Biochemist: A tyrosine sits amid the strands of our site on the bulb-type lectin domain from onion, Allium cepa. How does the 85-residue minibinder meet it?

The target is: RNVLVNNEGLYAGQSLVVEQYTFIMQDDCNLVLYEYSTPIWASNTGVTGKNGCRAVMQADGNFVVYDVKGRAVWASNSRRGNGNYILVLQKDRNVVIYGSDIWSTGTYRK

The starting binder is: MPKFKVKMRKSGDKLTVKLNYNGKELQIIFEKEQMENPEKVYDVIEAVLEYMVEKENDYDSLDELKEILEKVKENLPSDYVIIEV

Modelled complex:
């Protein structure tokens, strides 16, 4: 599974996977893209002892990490208004949000 | 009544792909840099169509899914095409 659409998300411990690439909402509240076991991108929101965070592909185009209290701790800042958005973990290693505007991790290989 | 419909339209530096499966539609807009490699465009279309079928647990449409994906691959790159299965 390498796709999220509107209002879908990753609970802590859940991931998207394609080939050797894993995009995971970690138990420490860090959202991380791995190539095999090597972190190549992170939200840098990891806090020792903080868990239960959830990354959500919102219907407004923003991809947001929330803590257990519902506070936003990281966002892609790709809010574009109500619409249909698709987040894809791609075989080129990039994570891209498709919709009215495009956001990515910028981690494409080449 | 086709099970799948894929419409691809290039306009300027953008490629708009509309994916319809059982009346449910998703749209993907590729920018110039993204569409420079047709194989990457195909891989995204494949991922999204597989997602749409998997979400419905529609094992009866796997042959049609394979057929639409083969036709999409044959028609990339394209300025305008409508593919139905």
């Amino acid at each position: 599974r390498n796709v999220l659409v509107n209002n879908e998300g990753l609970y802590a411990g859940q991931s998207l996977v394609v080939e050797q690439y894993t995009f995971i909402m970690q138990d420490d509240c860090n959202l991380v893209l791995y190539e095999y076991s090597t972190p190549i991108w992170a939200s840098n929101t990891g806090v020792t002892g903080k868990n239960g965070c959830r990354a959500v592909m919102q219907a407004d185009g923003n991809f947001v990490v929330y803590d257990v209290k519902g506070r936003a701790v990281w966002a892609s800042n790709s809010r574009r208004g109500n619409g249909n958005y698709i987040l894809v973990l791609q075989k080129d290693r990039n994570v891209v949000i498709y919709g009215s505007d495009i956001w990515s991790t910028g981690t494409y290989r080449k | 009544m086709p099970k799948f419909k894929v419409k691809m339209r290039k306009s300027g530096d953008k490629l708009t792909v509309k994916l319809n499966y059982n009346g449910k539609e998703l749209q993907i807009i590729f920018e110039k840099e993204q569409m420079e490699n047709p194989e990457k465009v195909y891989d995204v279309i494949e991922a999204v169509l597989e997602y749409m079928v998997e979400k419905e647990n529609d094992y009866d449409s796997l042959d049609e899914l394979k057929e639409i994906l083969e036709k999409v691959k044959e028609n990339l790159p394209s300025d305008y095409v409508i593919i139905e299965v």

Structural biologist: Every structure and binding effect here is computed, not measured. That tyrosine is target Y98, covered by binder I28 and F30 from strand 3 and V44 from helix 2. Along that helix, binder V48 meets target I86, and binder Y51 lies against target V3, V5 and E8. Salt bridges reach target E8, K91 and D92.

Biochemist: Each step makes substitutions in the incumbent, our best binder so far. Do M35R, P38L, P77K and S78P improve binding?

Structural biologist: No, predicted binding stays about the same. These positions, in helix 1, helix 2 and a loop, have no lasting target contact before or after. Elsewhere, binder I29 gains a backbone hydrogen bond to target G99 while some packing is lost. We keep the starting design.

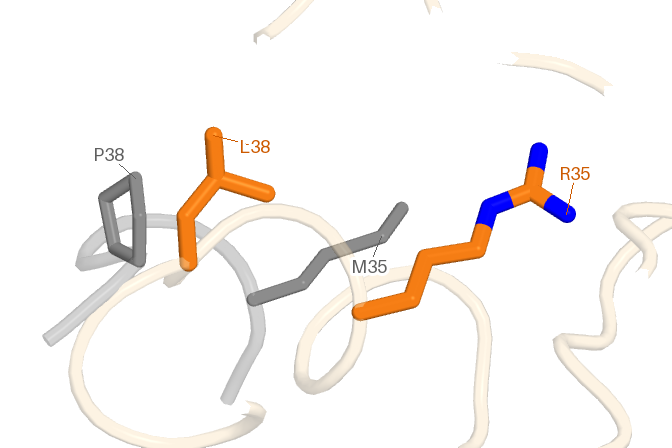
Binder M35R and P38L, with old side chains gray and new ones orange; target residues, blue in close-ups, are too distant to appear here. Each close-up shows one of several predicted models, with close polar atoms joined by dashes; the discussion ignores those that don't recur across predictions.

Biochemist: Does V44Y cost us any binding?

Structural biologist: Yes, the predicted loss is large. Binder V44 nestles against target Q90 and Y98, and with tyrosine there is no reliable bound arrangement. I infer that the space fits a small branched side chain but not a ring. Valine stays.

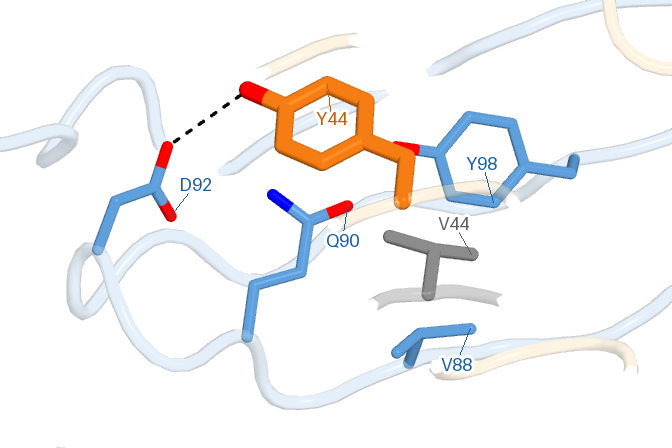
Binder V44Y with target V88, Q90, D92 and Y98.

Biochemist: Is it true that I29T, E39Y, K40S and K55S would leave binding unaffected?

Structural biologist: No, it is expected to drop. The serines remove helix 2's salt bridges to target D92 and E8. Binder position 29 still only grazes the target, and 39 makes no stable contact. The lost bridges may matter, but no substitution is isolated, and we keep none.

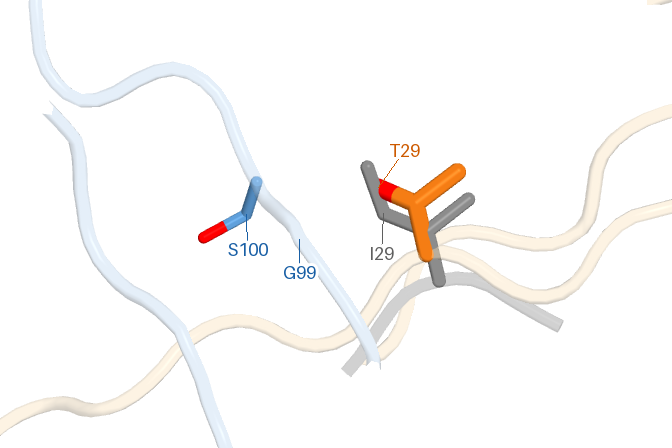
Binder I29T with target G99 and S100.

Biochemist: Do Q34I, D43Q, V44S and K55H make it bind better?

Structural biologist: No, it is predicted to bind far worse, so the incumbent stands. Before, binder D43 and K55 pair with target K91 and E8, binder V44 contacts target Q90 and Y98, and binder Q34 brushes the surface. Afterward, the placement is too uncertain to read contacts. Polar serine may suit valine's spot poorly, though any of the four could contribute.

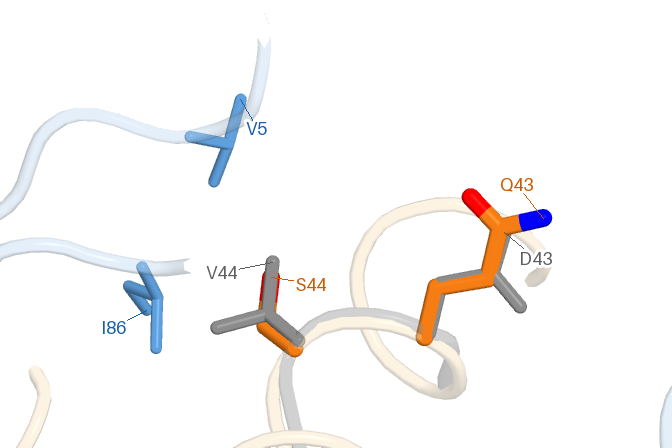
Binder V44S and D43Q with target V5 and I86, the old binder overlaid on the new pose.

Biochemist: Does E31T cost us anything?

Structural biologist: No, it gains predicted binding and becomes the incumbent. Both residues at this strand 3 position rest on target I102, so the contacts don't explain the gain. Removing a negative charge near target D101 might help.

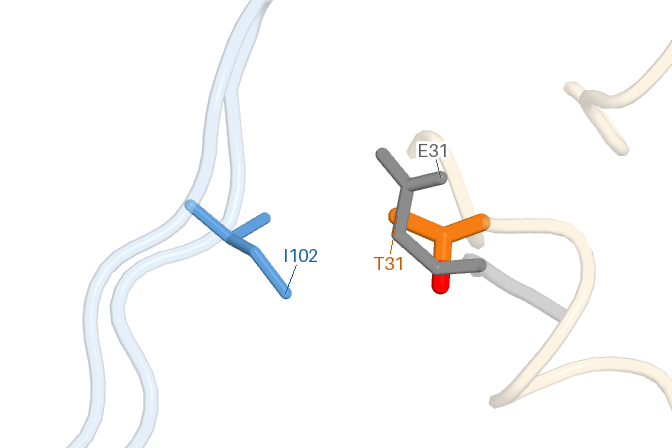
Binder E31T beside target I102.

Biochemist: Would E33K, M35Y, L62Y and E70K leave binding unchanged?

Structural biologist: No, modelled binding rises slightly, and all four carry forward. The first two lie in helix 1 and the others in helix 3, none with a persistent target contact, old or new. Trading two acids for lysines makes the binder less negative, but that is only a possible explanation.

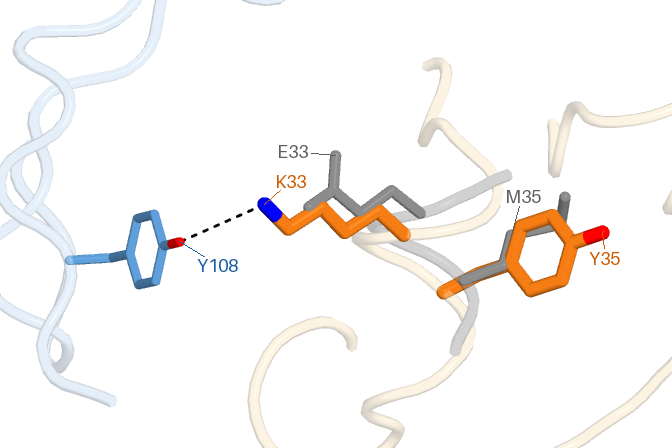
Binder E33K and M35Y with target Y108.

Biochemist: Quick question: does K40V improve binding?

Structural biologist: No, computed binding stays about level. Binder K40 in helix 2 forms a salt bridge with target D92, whereas valine merely skims target Q90 and D92. That bridge seems dispensable, or is offset by new packing such as binder K33 against target Y108. The incumbent is unchanged.

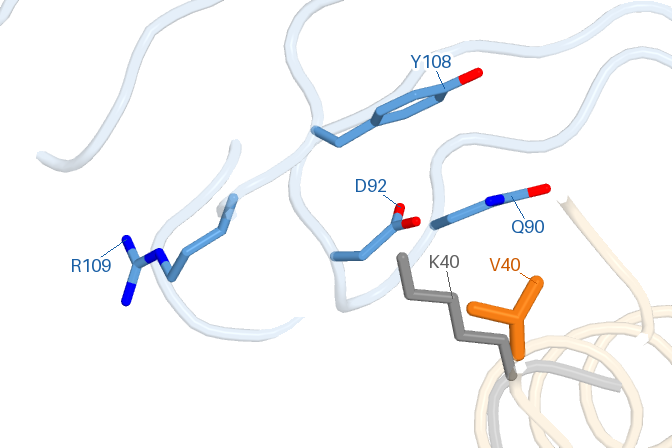
Binder K40V with target Q90, D92, Y108 and R109.

Biochemist: Is there a cost to S11D, T31E, K33E and K40T?

Structural biologist: Yes, predicted binding falls sharply, and we drop the set. Binder T40 cannot keep the salt bridge to target D92. Binder E31 settles against target I102, which threonine reaches only in some predictions, while binder positions 11 and 33 remain without firm contacts. Every substitution makes the binder more negative, which I suspect is unfavorable near target D92 and D101.

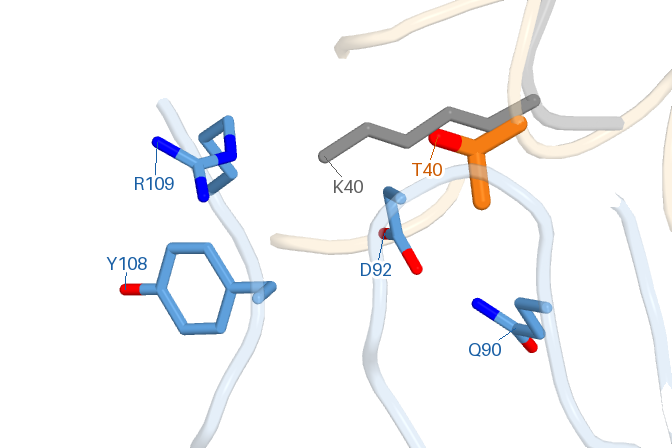
Binder K40T with target Q90, D92, Y108 and R109.

Biochemist: Is binding unaffected by I28W, K33Y, V44I and A47I?

Structural biologist: No, the prediction is much worse. In the incumbent, which we retain, I28 and V44 press on target Y98, and binder A47 lightly touches target N2, V3 and V88. The variant has no trustworthy placement. Enlarging all three probably crowds the interface, though I can't separate their effects or that of K33Y.

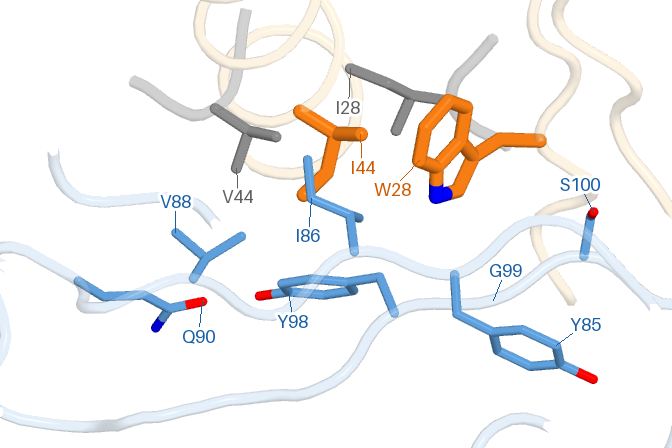
Binder I28W and V44I with target residues including I86, V88, Q90 and Y98.

Biochemist: Do K33I, K40R, A47L and Y51K strengthen binding?

Structural biologist: No, it is expected to be far weaker, and none is kept. Y51K removes the ring lying on target V3, V5 and E8, along with the hydroxyl that hydrogen-bonds to E8. A47L adds bulk one helical turn away. Either could be disruptive, but without a dependable bound structure the cause remains open.

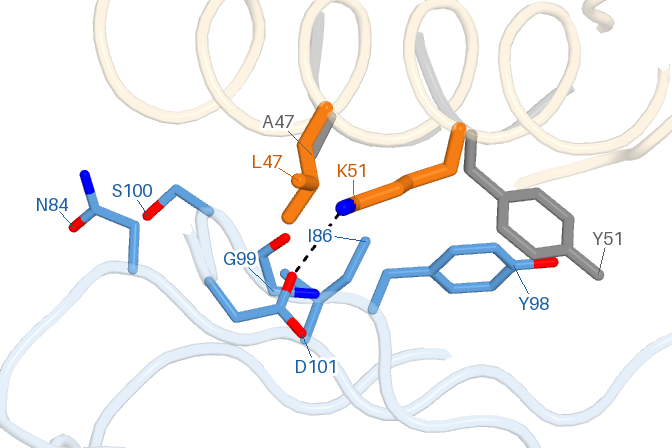
Binder Y51K and A47L with target residues including I86, Y98 and D101, the old binder overlaid on the new pose.

Biochemist: Do we lose anything with E39K and K40V?

Structural biologist: No, we gain slightly in predicted binding, and both join the incumbent. Valine again gives up the bridge to target D92, while binder position 39, previously without stable contact, now just reaches target K91. Since K40V alone is about neutral, E39K is the likelier contributor, perhaps through overall charge.

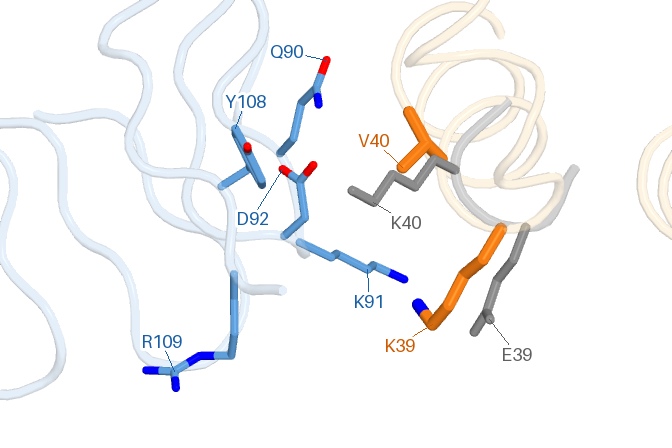
Binder K40V and E39K with target residues including Q90, K91 and D92.

Biochemist: Is it true that E46D would make no difference?

Structural biologist: No, computed binding drops. Binder E46 in helix 2 forms a salt bridge with target K91. Aspartate has the same charge but is one methylene shorter and hardly meets that lysine, so reach appears to matter. A bridge from binder K14 to target D101 also disappears. Glutamate stays.

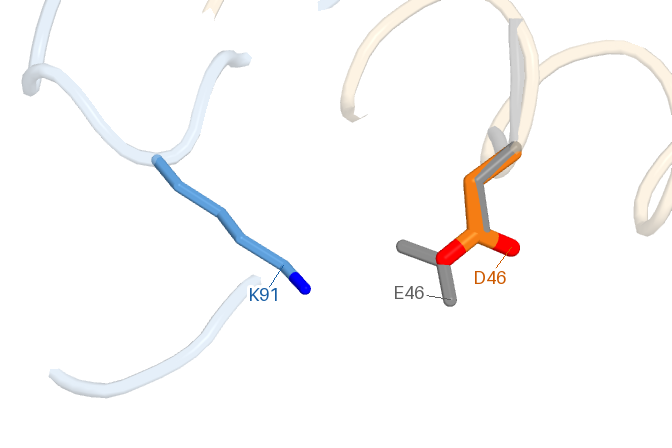
Binder E46D beside target K91.

Biochemist: Do K33E and V40T give better binding?

Structural biologist: No, it is predicted to worsen, so neither is adopted. In this incumbent, binder K33 hydrogen-bonds to target Y108, and glutamate loses that contact. Threonine grazes target Q90 and D92 much as valine does, and binder K14 again loses target D101. I suspect the charge reversal, but it isn't isolated.

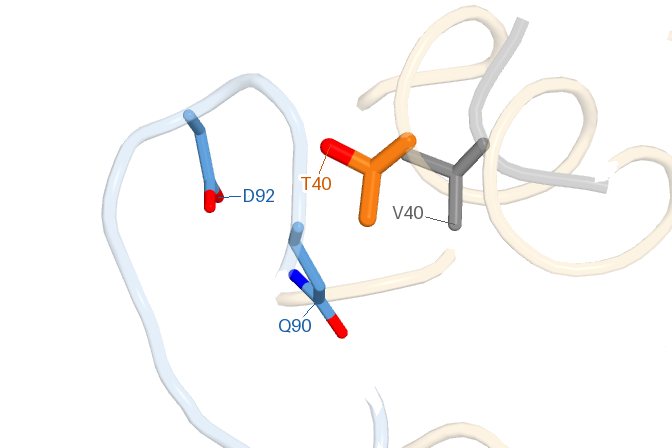
Binder V40T with target Q90 and D92.

Biochemist: Does I28M cost us binding?

Structural biologist: No cost; modelled binding holds. Methionine keeps isoleucine's contact with target Y98 and also reaches target I86, while binder K14 loses its bridge to target D101. A flexible hydrophobic chain seems acceptable here, but brings no clear advantage, so I28 stays.

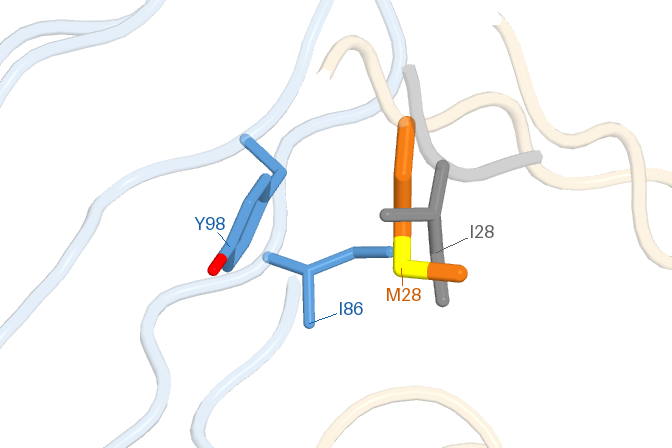
Binder I28M with target I86 and Y98.

Biochemist: Would T31K leave binding where it is?

Structural biologist: No, predicted binding rises, giving a new incumbent. Binder T31 lies against target D101 at this point; lysine instead rests on target I102, joined by binder Q34. The progression from glutamate to threonine to lysine suggests that positive charge suits the neighborhood of target D101, although binder K31 shows no salt bridge and K14 loses its own.

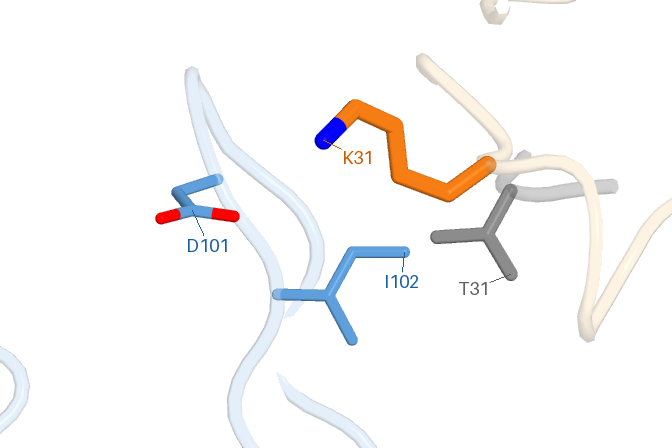
Binder T31K with target D101 and I102.

Biochemist: Does Q27L make it bind better?

Structural biologist: No, the model has it binding worse, and we keep glutamine. Either residue at this strand 3 position only brushes target I86. Binder Q34 loses its packing with target I102, but other contacts form, so the cause is unclear.

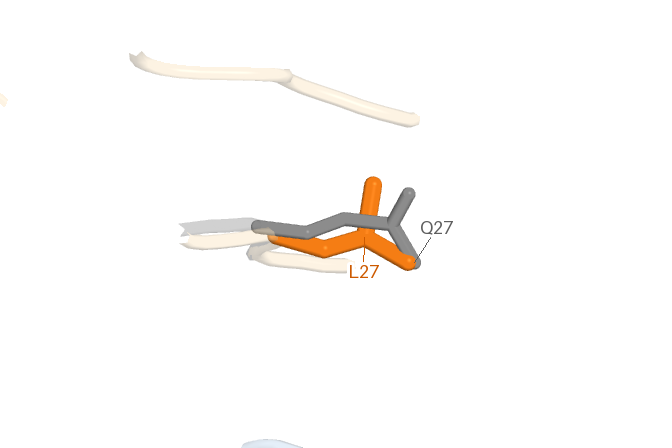
Binder Q27L, with no target residue near enough to draw.

Biochemist: Does D43Q carry a cost?

Structural biologist: Yes, predicted binding is reduced. Binder D43 in helix 2 sits against target K91, and glutamine touches both that lysine and target Q90. The wider contact apparently doesn't repay losing a negative charge beside the lysine. Aspartate stays.

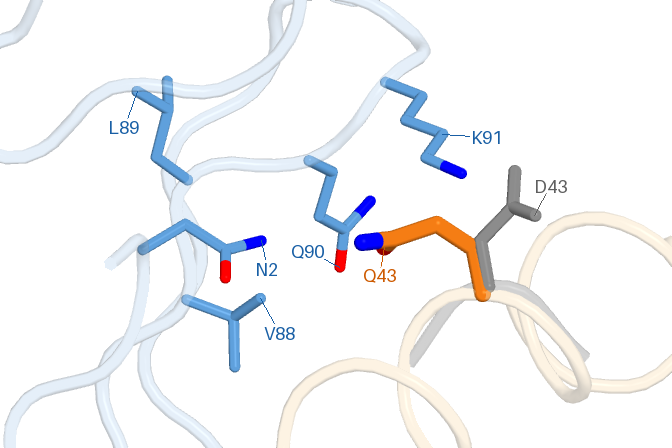
Binder D43Q with target residues including V88, Q90 and K91.

Biochemist: Is it true that K39E would leave binding unaffected?

Structural biologist: No, it is expected to drop, so lysine stays. Neither residue holds a consistent target contact, though binder Q34 loses target I102. Direct contacts at the substituted position explain nothing; a longer-range charge effect would fit both this result and the earlier gain with E39K.

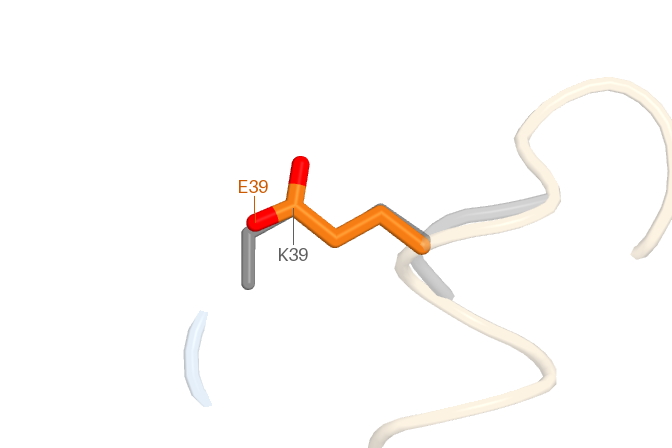
Binder K39E, with no target residue close enough to show.

Biochemist: Which design is best overall?

Structural biologist: The one carrying E31K, E33K, M35Y, E39K, K40V, L62Y and E70K relative to the start. It is predicted to bind far better, with a confidently modelled interface.

Its sequence is: MPKFKVKMRKSGDKLTVKLNYNGKELQIIFKKKQYENPKVVYDVIEAVLEYMVEKENDYDSYDELKEILKKVKENLPSDYVIIEV

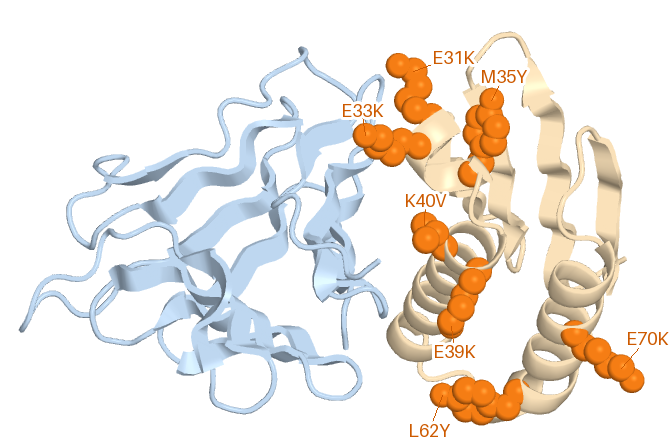
The final complex, with the target pale blue, the binder pale orange and side chains that differ from the start as orange spheres.

Biochemist: So what does this target want from a binder?

Structural biologist: The predictions favor keeping a closely fitted hydrophobic center: binder I28, F30 and V44 on target Y98, binder V48 on target I86, and binder Y51 across target V3 and V5 with its hydrogen bond to E8. Methionine is tolerated at binder position 28. The case for F30 and V48 rests on contacts alone, and Y51 is never changed by itself.

Around that center, they favor acids facing target K91, namely binder D43 and the longer E46. Lysine is favored at binder positions 31 and 39, and less certainly at 33, while 40 can do without its salt bridge. They argue against tyrosine at 44, enlarging several central side chains together, leucine at 27, neutralizing 43, shortening 46, and glutamate at 31 or 39.